# Reading a mixed greasy and charged surface with an antibody Fv

## The site and its chemical problem

This site asks one paratope to satisfy two kinds of chemistry. Y14, L15, I38 and L97 offer greasy surface, while E19, K93, K94 and D98 bring charge, with polar T95 among them. A binder must bury the first group without leaving the second unpaired.

The target is a dinitrogenase iron-molybdenum cofactor biosynthesis domain-containing protein from Arcobacteraceae, possibly shown as a single domain. The binder is an antibody Fv. Its residues carry the prefix H: or L: and are numbered sequentially along each chain, not by an antibody scheme; target residues have no prefix.

Target sequence: MLRVVFPTNQKMSYLSVLESNFEESEYLTVLDLNGQNISDVQIIKNPHPNSAFEIVNECKQERFGVLILPENEELPLSELKKSGVSVFLTDSKKTVLDTYSDFINDKLHKLS

Starting design, the first baseline: VH: EVQLQESGPSLVKPSQTLSLTCSVTGDSGNFFLWSWIRKFPGNKLEYMGYIILNEEPDYHPSLKSRISITRDTSKNQYYLQLNSVTTEDTATYYCASYTGYVWGAGTTVTVSS VL: DIVLTQSPATLSVTPGDSVSLSCRASQSVGYVPHWYQQKSHESPRLLIKYADDLESGIPSRFSGSGSGTDFTLSINSVETEDFGMYFCQQTSANPFTFGGGTKLEIK

Co-folded model of the target and the binder:
Amino acid sequence: MLRVVFPTNQKMSYLSVLESNFEESEYLTVLDLNGQNISDVQIIKNPHPNSAFEIVNECKQERFGVLILPENEELPLSELKKSGVSVFLTDSKKTVLDTYSDFINDKLHKLS
Amino acid sequence: EVQLQESGPSLVKPSQTLSLTCSVTGDSGNFFLWSWIRKFPGNKLEYMGYIILNEEPDYHPSLKSRISITRDTSKNQYYLQLNSVTTEDTATYYCASYTGYVWGAGTTVTVSS
Amino acid sequence: DIVLTQSPATLSVTPGDSVSLSCRASQSVGYVPHWYQQKSHESPRLLIKYADDLESGIPSRFSGSGSGTDFTLSINSVETEDFGMYFCQQTSANPFTFGGGTKLEIK
Repeated sequence: MLRVVFPTNQKMSYLSVLESNFEESEYLTVLDLNGQNISDVQIIKNPHPNSAFEIVNECKQERFGVLILPENEELPLSELKKSGVSVFLTDSKKTVLDTYSDFINDKLHKLS
Repeated sequence: EVQLQESGPSLVKPSQTLSLTCSVTGDSGNFFLWSWIRKFPGNKLEYMGYIILNEEPDYHPSLKSRISITRDTSKNQYYLQLNSVTTEDTATYYCASYTGYVWGAGTTVTVSS
Repeated sequence: DIVLTQSPATLSVTPGDSVSLSCRASQSVGYVPHWYQQKSHESPRLLIKYADDLESGIPSRFSGSGSGTDFTLSINSVETEDFGMYFCQQTSANPFTFGGGTKLEIK
């Protein structure tokens, strides 16, 4: 089961627009994938990690496998990769829905 | 190719329940949000609500007390119920994928005694 | 609710003219207005997502622009098949809302 994470400021599930970055968004919208099929969606409050250690620890605790971010923020990419976390960039004006479509069609820029 | 087709009665009496079915073909599991939208006489569009996977539906606040959106995944069908209709519910009803990415053909429902 | 005001209500043009349709939101909607076309006796068709992202299969004479509260749909060199209703929609906040539409008609 792969967990794909989107920073969002809205609670509109798939229709929420991706927001500024992983550290500062109000929520994280999380898609649980079984292959390319979505098996669940969760909206959790963002704990607002503010260090490389906290970012990596949150990904481990939540078992996040993919972070999809609307902008290029300073993330601990080496540490995330070592923890099995991939990071992708997308356009900040799109919804979770459209961004996920881009992800499964290999249209996103991979950072790690 | 995804295709949506609405079906149900074209005439409903005031105070009755309007029940419509959206039948979806050509979807290979890529769509997971389904909406009902209606167009009133005079070209006013209203987004009625949606359903996502197994989550609770989300409804327009003005309709919340009398609307129900449900699904039968084994039949690939989505349903609209609108209770206690009045003549103001006369409209063309559409089902749609997402917020309006693909629309059904539409079905015109008249509420009249 | 976010009110979308489309202007003009009716736009009469000759094929070959270039036109702009306005959609103004009562509060900022970022980049989440979408544009639809509905021809007579047809269902609405998505033209543009996210203010300026042209949907696959839509002719390149259609384009969108704007952000925040002011959005424009442009048609460069109107063709006879373009006549009909045009609606904008916002999906920034529930309830999602549509504009009142602009009727594009032949002069």

The structures and the shifts in binding described here are a model's predictions, not observations. Whether any of these designs really binds is unknown.

## CDR-H1 and CDR-H2 over Y14, L15 and I38

Round 1 combined H:Y50→G + H:L53→S, both in CDR-H2. In the baseline, H:Y50 lay against L15, and H:L53 only grazed I38. The predicted outcome of this pair for engagement of the target was a loss, and the baseline stood. The model gave no trustworthy placement for either new residue. A likely reason is that glycine and serine are too small to replace the greasy surface removed, though the pair cannot be split.

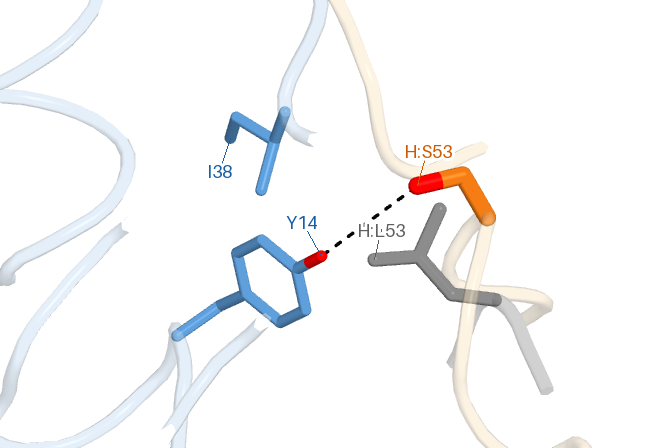
Close-up of H:L53→S near target residues Y14 and I38, with the old side chain in gray, the new one in orange and the target in blue. Throughout, dashed lines are the polar contacts of just the one model drawn; only those that persist from model to model count as bonds in the text.

Round 2 combined H:L33→F in CDR-H1 with H:E55→D in CDR-H2. H:L33 had packed against L15, and H:E55 had rested on V41. Should the binder carry both changes, its affinity for the target would be expected to fall, so the baseline was kept. Neither new side chain was positioned reliably. Phenylalanine may be too bulky beside L15, but the shorter acid at H:55 could also have contributed.

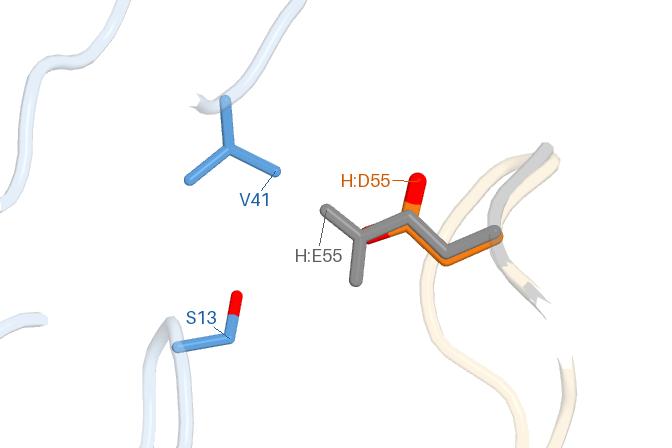
Close-up of H:E55→D, laid onto the earlier design's pose, with target residues S13 and V41.

Round 3 combined H:L33→I with L:S92→Y in CDR-L3. H:L33 still covered L15, while the backbone of L:S92 hydrogen-bonded to Q10. Introducing the two together was predicted to raise affinity for the target, and the design became the new baseline. H:I33 now reached Y14, L15 and L97. L:Y92 kept the backbone bond to Q10 and added packing and a hydrogen bond to E19. Nearby, H:Y98 gained contacts with L15 and D98 and a hydrogen bond to T95, while H:F32 let go of Y14. The larger, polar tyrosine probably helped by engaging E19, but the two changes were not tested apart.

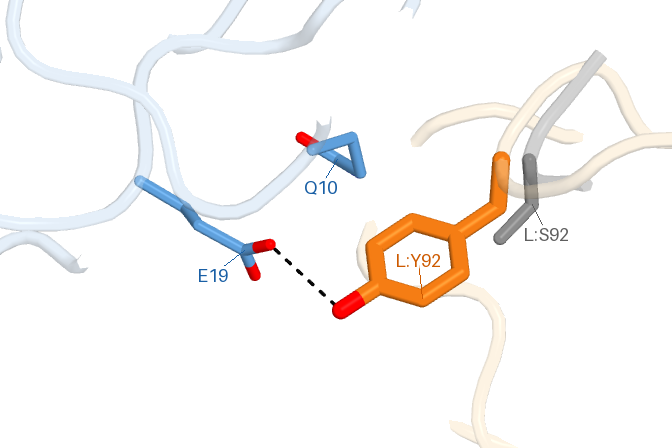
Close-up of L:S92→Y with target residues Q10 and E19.

## CDR-L3 and CDR-H3 around M12 and L15

Round 4 made a single change, L:F96→W. L:F96 sat against M12 and L15. The modelled outcome for engagement of the target was a large loss, and the baseline was unchanged. No dependable pose emerged for the tryptophan. Its greater bulk is a plausible cause, since it remains both aromatic and greasy.

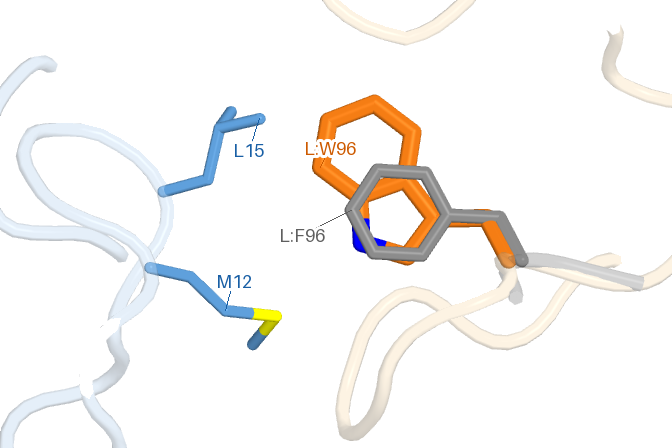
Close-up of L:F96→W, laid onto the earlier design's pose, with target residues M12 and L15.

Round 5 tested H:T99→Y in CDR-H3, where the threonine had packed on L15. Should the binder carry this tyrosine, its affinity for the target would be predicted to fall steeply; the baseline stayed in place. The model was unsure where the new ring would go, so its contacts cannot be read. A side chain this much larger was probably hard to fit.

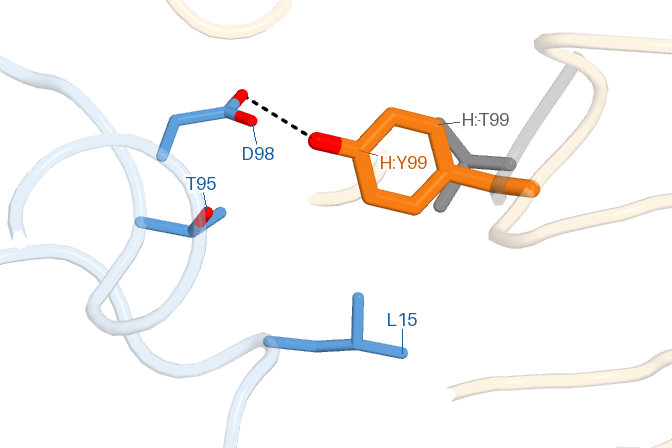
Close-up of H:T99→Y with target residues L15, T95 and D98.

## Tyrosines and their neighbors from Q10 to D98

Round 6 combined H:Y50→Q + H:Y98→F + L:Y50→Q. H:Y50 covered L15. H:Y98 touched L15, L97 and D98 and hydrogen-bonded to T95. L:Y50, in CDR-L2, packed on K94, T95 and D98 and hydrogen-bonded to T95, including its backbone, and to D98. Introducing all three was predicted to lower affinity sharply, and the baseline held. None of the replacements had a reliable pose. Each change removes either an aromatic ring or a hydroxyl, which may explain the drop without showing which mattered most.

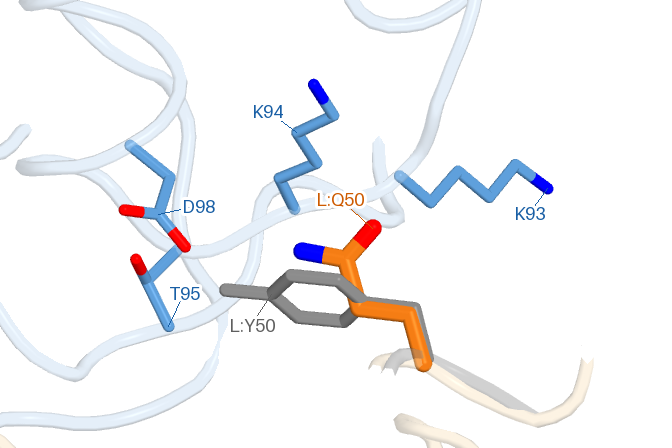
Close-up of L:Y50→Q, laid onto the earlier design's pose, with target residues K93, K94, T95 and D98.

Round 7 combined H:Y101→G + L:T91→H + L:Y92→A. H:Y101 hydrogen-bonded to D98, L:T91 brushed M12 and L15, and L:Y92 engaged Q10 and E19. The computed outcome for engagement of the target was a large loss, leaving the baseline as it was. The three substitutes could not be placed with confidence. Glycine and alanine cannot supply the side-chain hydrogen bonds of the tyrosines they replaced, a likely but unisolated cause.

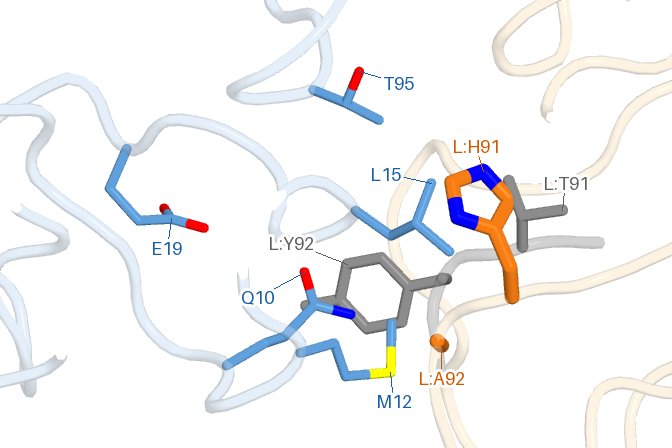
Close-up of L:Y92→A and L:T91→H with target residues Q10, M12, L15, E19 and T95.

Round 8 combined H:L53→E + H:Y101→V + L:F96→I. H:L53 made only slight contact with Y14, H:Y101 held its hydrogen bond to D98, and L:F96 packed on M12 and L15. Should the binder carry all three, its affinity would be expected to fall far, and the baseline survived. The model offered no firm position for any of them. Valine cannot hydrogen-bond to D98 through its side chain, which may be part of the cost; the other two changes remain possible contributors.

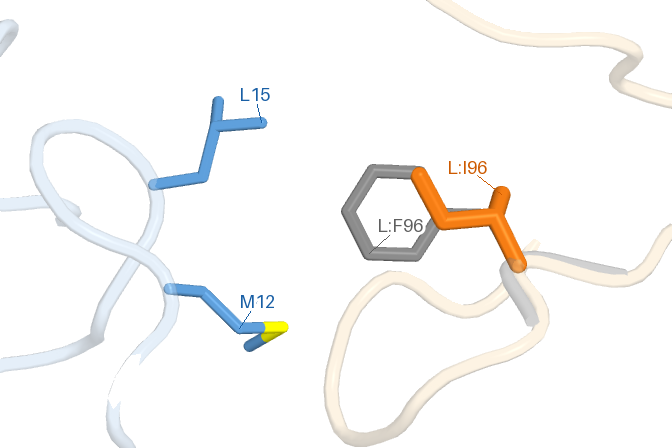
Close-up of L:F96→I, laid onto the earlier design's pose, with target residues M12 and L15.

Round 9 combined H:Y50→L + L:Y50→T. The first tyrosine covered L15; the second packed on K94, T95 and D98 and hydrogen-bonded to T95 and D98. Introducing this pair was predicted to reduce affinity greatly, so the baseline remained. Poses for both new residues were too uncertain to interpret. Neither replacement is aromatic, and that shared loss may underlie the result.

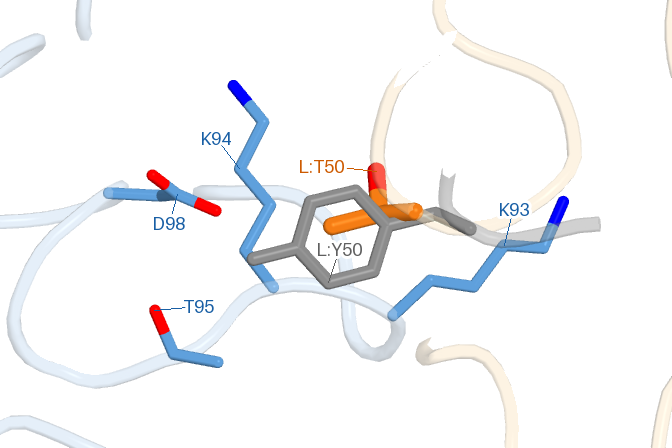
Close-up of L:Y50→T with target residues K93, K94, T95 and D98.

Round 10 changed only L:Y92→V. The tyrosine's backbone hydrogen-bonded to Q10, and its side chain packed on and hydrogen-bonded to E19. The predicted outcome for engagement of the target was a large loss, and the baseline was retained. The valine had no well-defined pose. Its side chain is smaller and cannot form a hydrogen bond with E19, which probably counted against it.

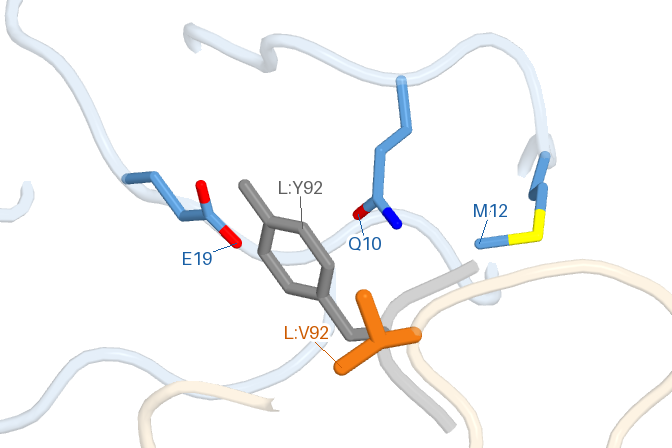
Close-up of L:Y92→V with target residues Q10, M12 and E19.

Round 11 tried L:Y92→I at the same position, against the same contacts with Q10 and E19. Should the binder carry isoleucine here, its affinity would be predicted to fall plainly, though less drastically than with valine. The baseline did not move. The isoleucine's placement was also unreliable. It too lacks a polar group to meet E19, a reasonable explanation for the loss.

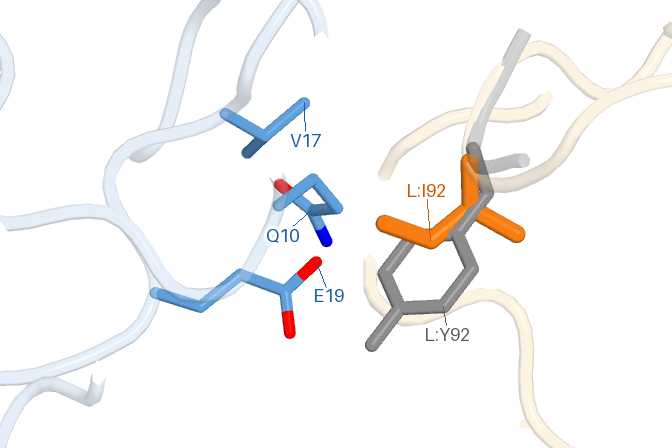
Close-up of L:Y92→I with target residues Q10, V17 and E19.

Round 12 changed only L:Y50→F, at the tyrosine that packed on K94, T95 and D98 and hydrogen-bonded to T95 and D98. Introducing phenylalanine was predicted to lower affinity severely, and the baseline was left alone. The new ring was not placed convincingly. Because this change removes only the hydroxyl, the lost hydrogen bonds are the likeliest reason.

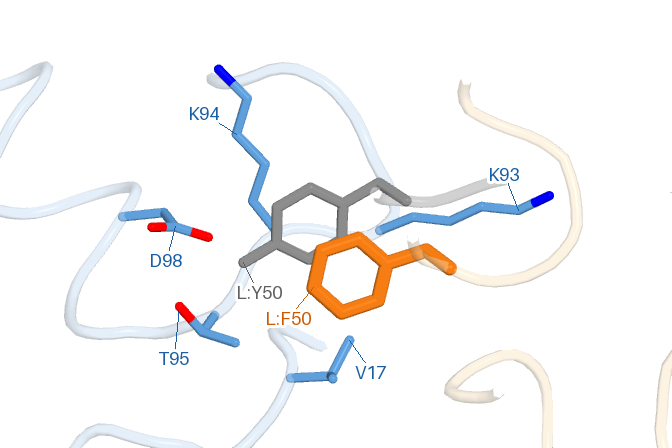
Close-up of L:Y50→F with target residues V17, K93, K94, T95 and D98.

## CDR-H1, CDR-L1 and the surrounding loops

Round 13 changed only H:F32→I. The phenylalanine had packed on I38 and L97. The modelled outcome for engagement of the target was an improvement, and isoleucine joined the baseline. H:I32 packed on Y14 and L97. A smaller greasy side chain probably suits this spot better than the aromatic ring.

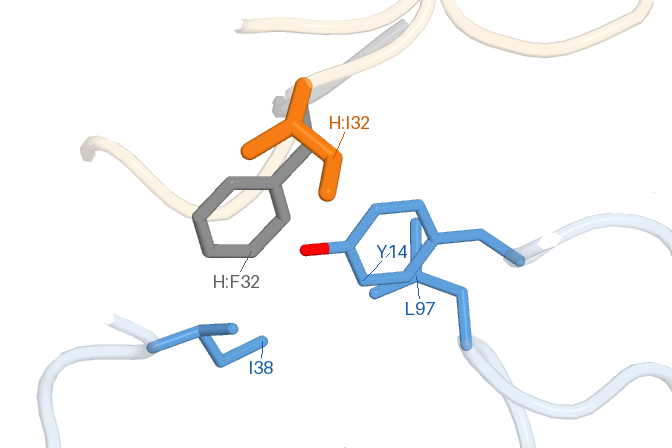
Close-up of H:F32→I with target residues Y14, I38 and L97.

Round 14 combined H:G29→L in CDR-H1 with L:G30→R in CDR-L1. Neither glycine had a steady target contact. Should the binder carry both, its affinity would be predicted to rise, and this design became the baseline. H:L29 still had no steady contact, but L:R30 formed a salt bridge with E19 and a hydrogen bond to the backbone of L18. L:Y92 gave up its contacts with E19. The arginine's charge pairing is the likelier source of the gain, though the pair was not separated.

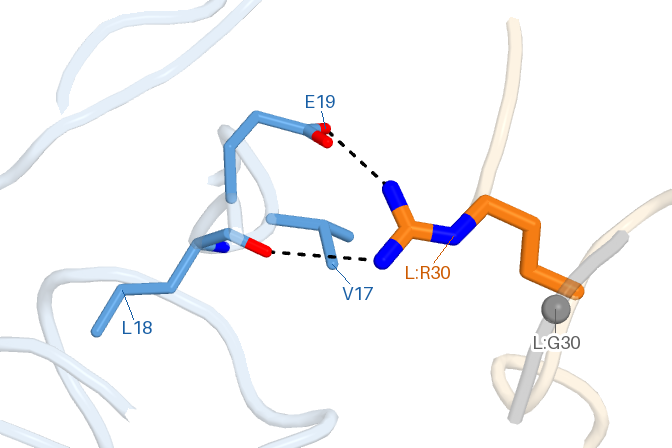
Close-up of L:G30→R with target residues V17, L18 and E19.

Round 15 combined H:I33→F + H:E55→G + H:Y98→L. H:I33 packed on L15 and L97, H:E55 hydrogen-bonded to S13, and H:Y98 touched L15, L97 and D98 while hydrogen-bonding to T95. Introducing the three was predicted to cut affinity heavily, and the baseline stayed. No new residue settled into a credible pose. Glycine and leucine cannot replace the lost side-chain hydrogen bonds, a probable factor alongside the bulkier phenylalanine.

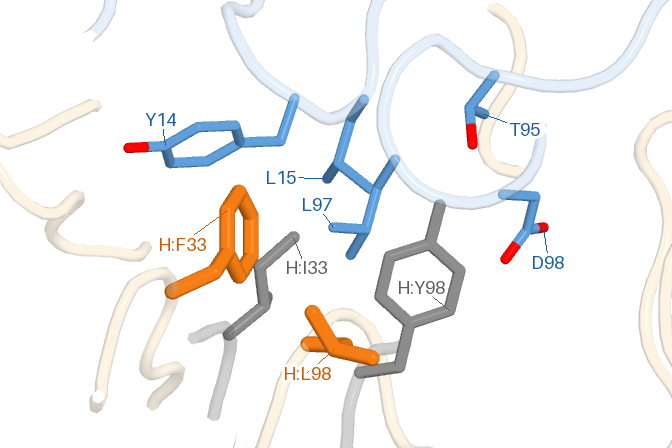
Close-up of H:I33→F and H:Y98→L with target residues Y14, L15, T95, L97 and D98.

Round 16 combined H:I52→L + L:P33→L + L:A93→S. H:I52 packed on Y14; the two light-chain residues had no steady target contact. The predicted outcome for engagement of the target was an improvement, and all three changes were carried forward. H:L52 still packed on Y14, and the light-chain replacements still touched nothing steadily. Elsewhere, H:L29 gained packing on Q36, and H:N30 gained hydrogen bonds to the backbone of Q36 and I38. Contacts at the changed positions do not explain the gain.

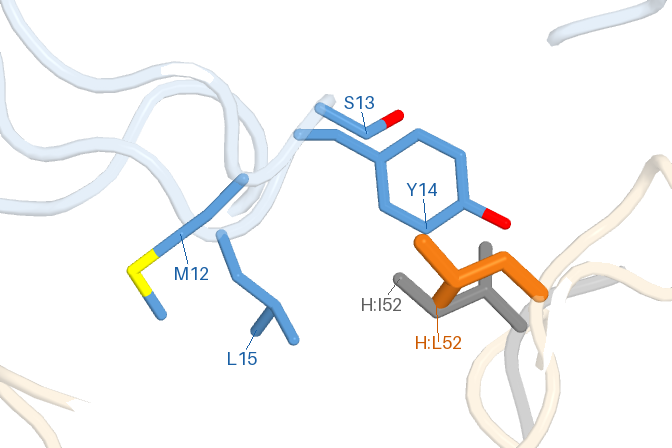
Close-up of H:I52→L with target residues M12, S13, Y14 and L15.

## The final interface

The design from round 16 was the best of the run, with a predicted affinity far above that of the start. It carries H:G29→L, H:F32→I, H:L33→I, H:I52→L, L:G30→R, L:P33→L, L:S92→Y and L:A93→S.

Final design: VH: EVQLQESGPSLVKPSQTLSLTCSVTGDSLNFIIWSWIRKFPGNKLEYMGYILLNEEPDYHPSLKSRISITRDTSKNQYYLQLNSVTTEDTATYYCASYTGYVWGAGTTVTVSS VL: DIVLTQSPATLSVTPGDSVSLSCRASQSVRYVLHWYQQKSHESPRLLIKYADDLESGIPSRFSGSGSGTDFTLSINSVETEDFGMYFCQQTYSNPFTFGGGTKLEIK

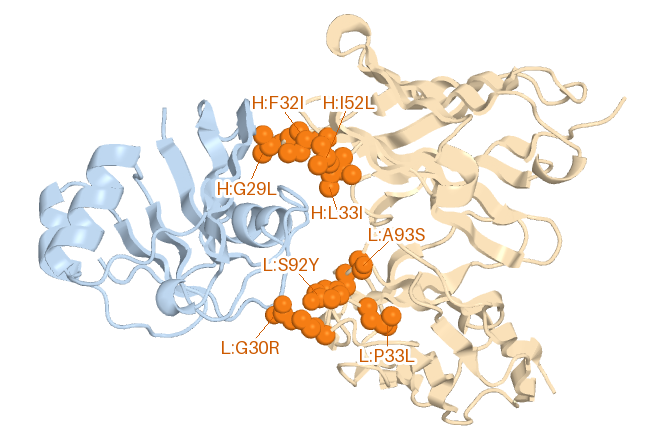
The whole final complex, with the target in pale blue, the binder in pale orange, and the side chains that differ from the start as orange spheres.

## What this target wants from a binder

The predictions favor compact, greasy side chains from CDR-H1 and CDR-H2 over Y14, L15, I38 and L97. Isoleucine at H:32 has the clearest support, having been tested alone. Isoleucine at H:33 also fits, while phenylalanine there appeared only in losing combinations. H:Y50 is best kept, since glycine, glutamine and leucine all accompanied losses, though never alone.

Around T95 and D98, the predictions favor tyrosine. At L:50 even the loss of the hydroxyl was costly. H:Y98 and H:Y101 also look worth keeping, but their replacements were always tested with other changes.

Near E19, they favor a polar or positively charged partner. L:R30 supplies a salt bridge, though its benefit was not isolated from H:L29. At L:92, tyrosine outperformed valine and isoleucine in single changes; in the final model it packs on Q10 and V17 instead of E19.

Beside M12 and L15, they favor phenylalanine at L:96 and threonine at H:99. Tryptophan and tyrosine, respectively, were strongly disfavored when tested alone, so added bulk is best avoided at both positions.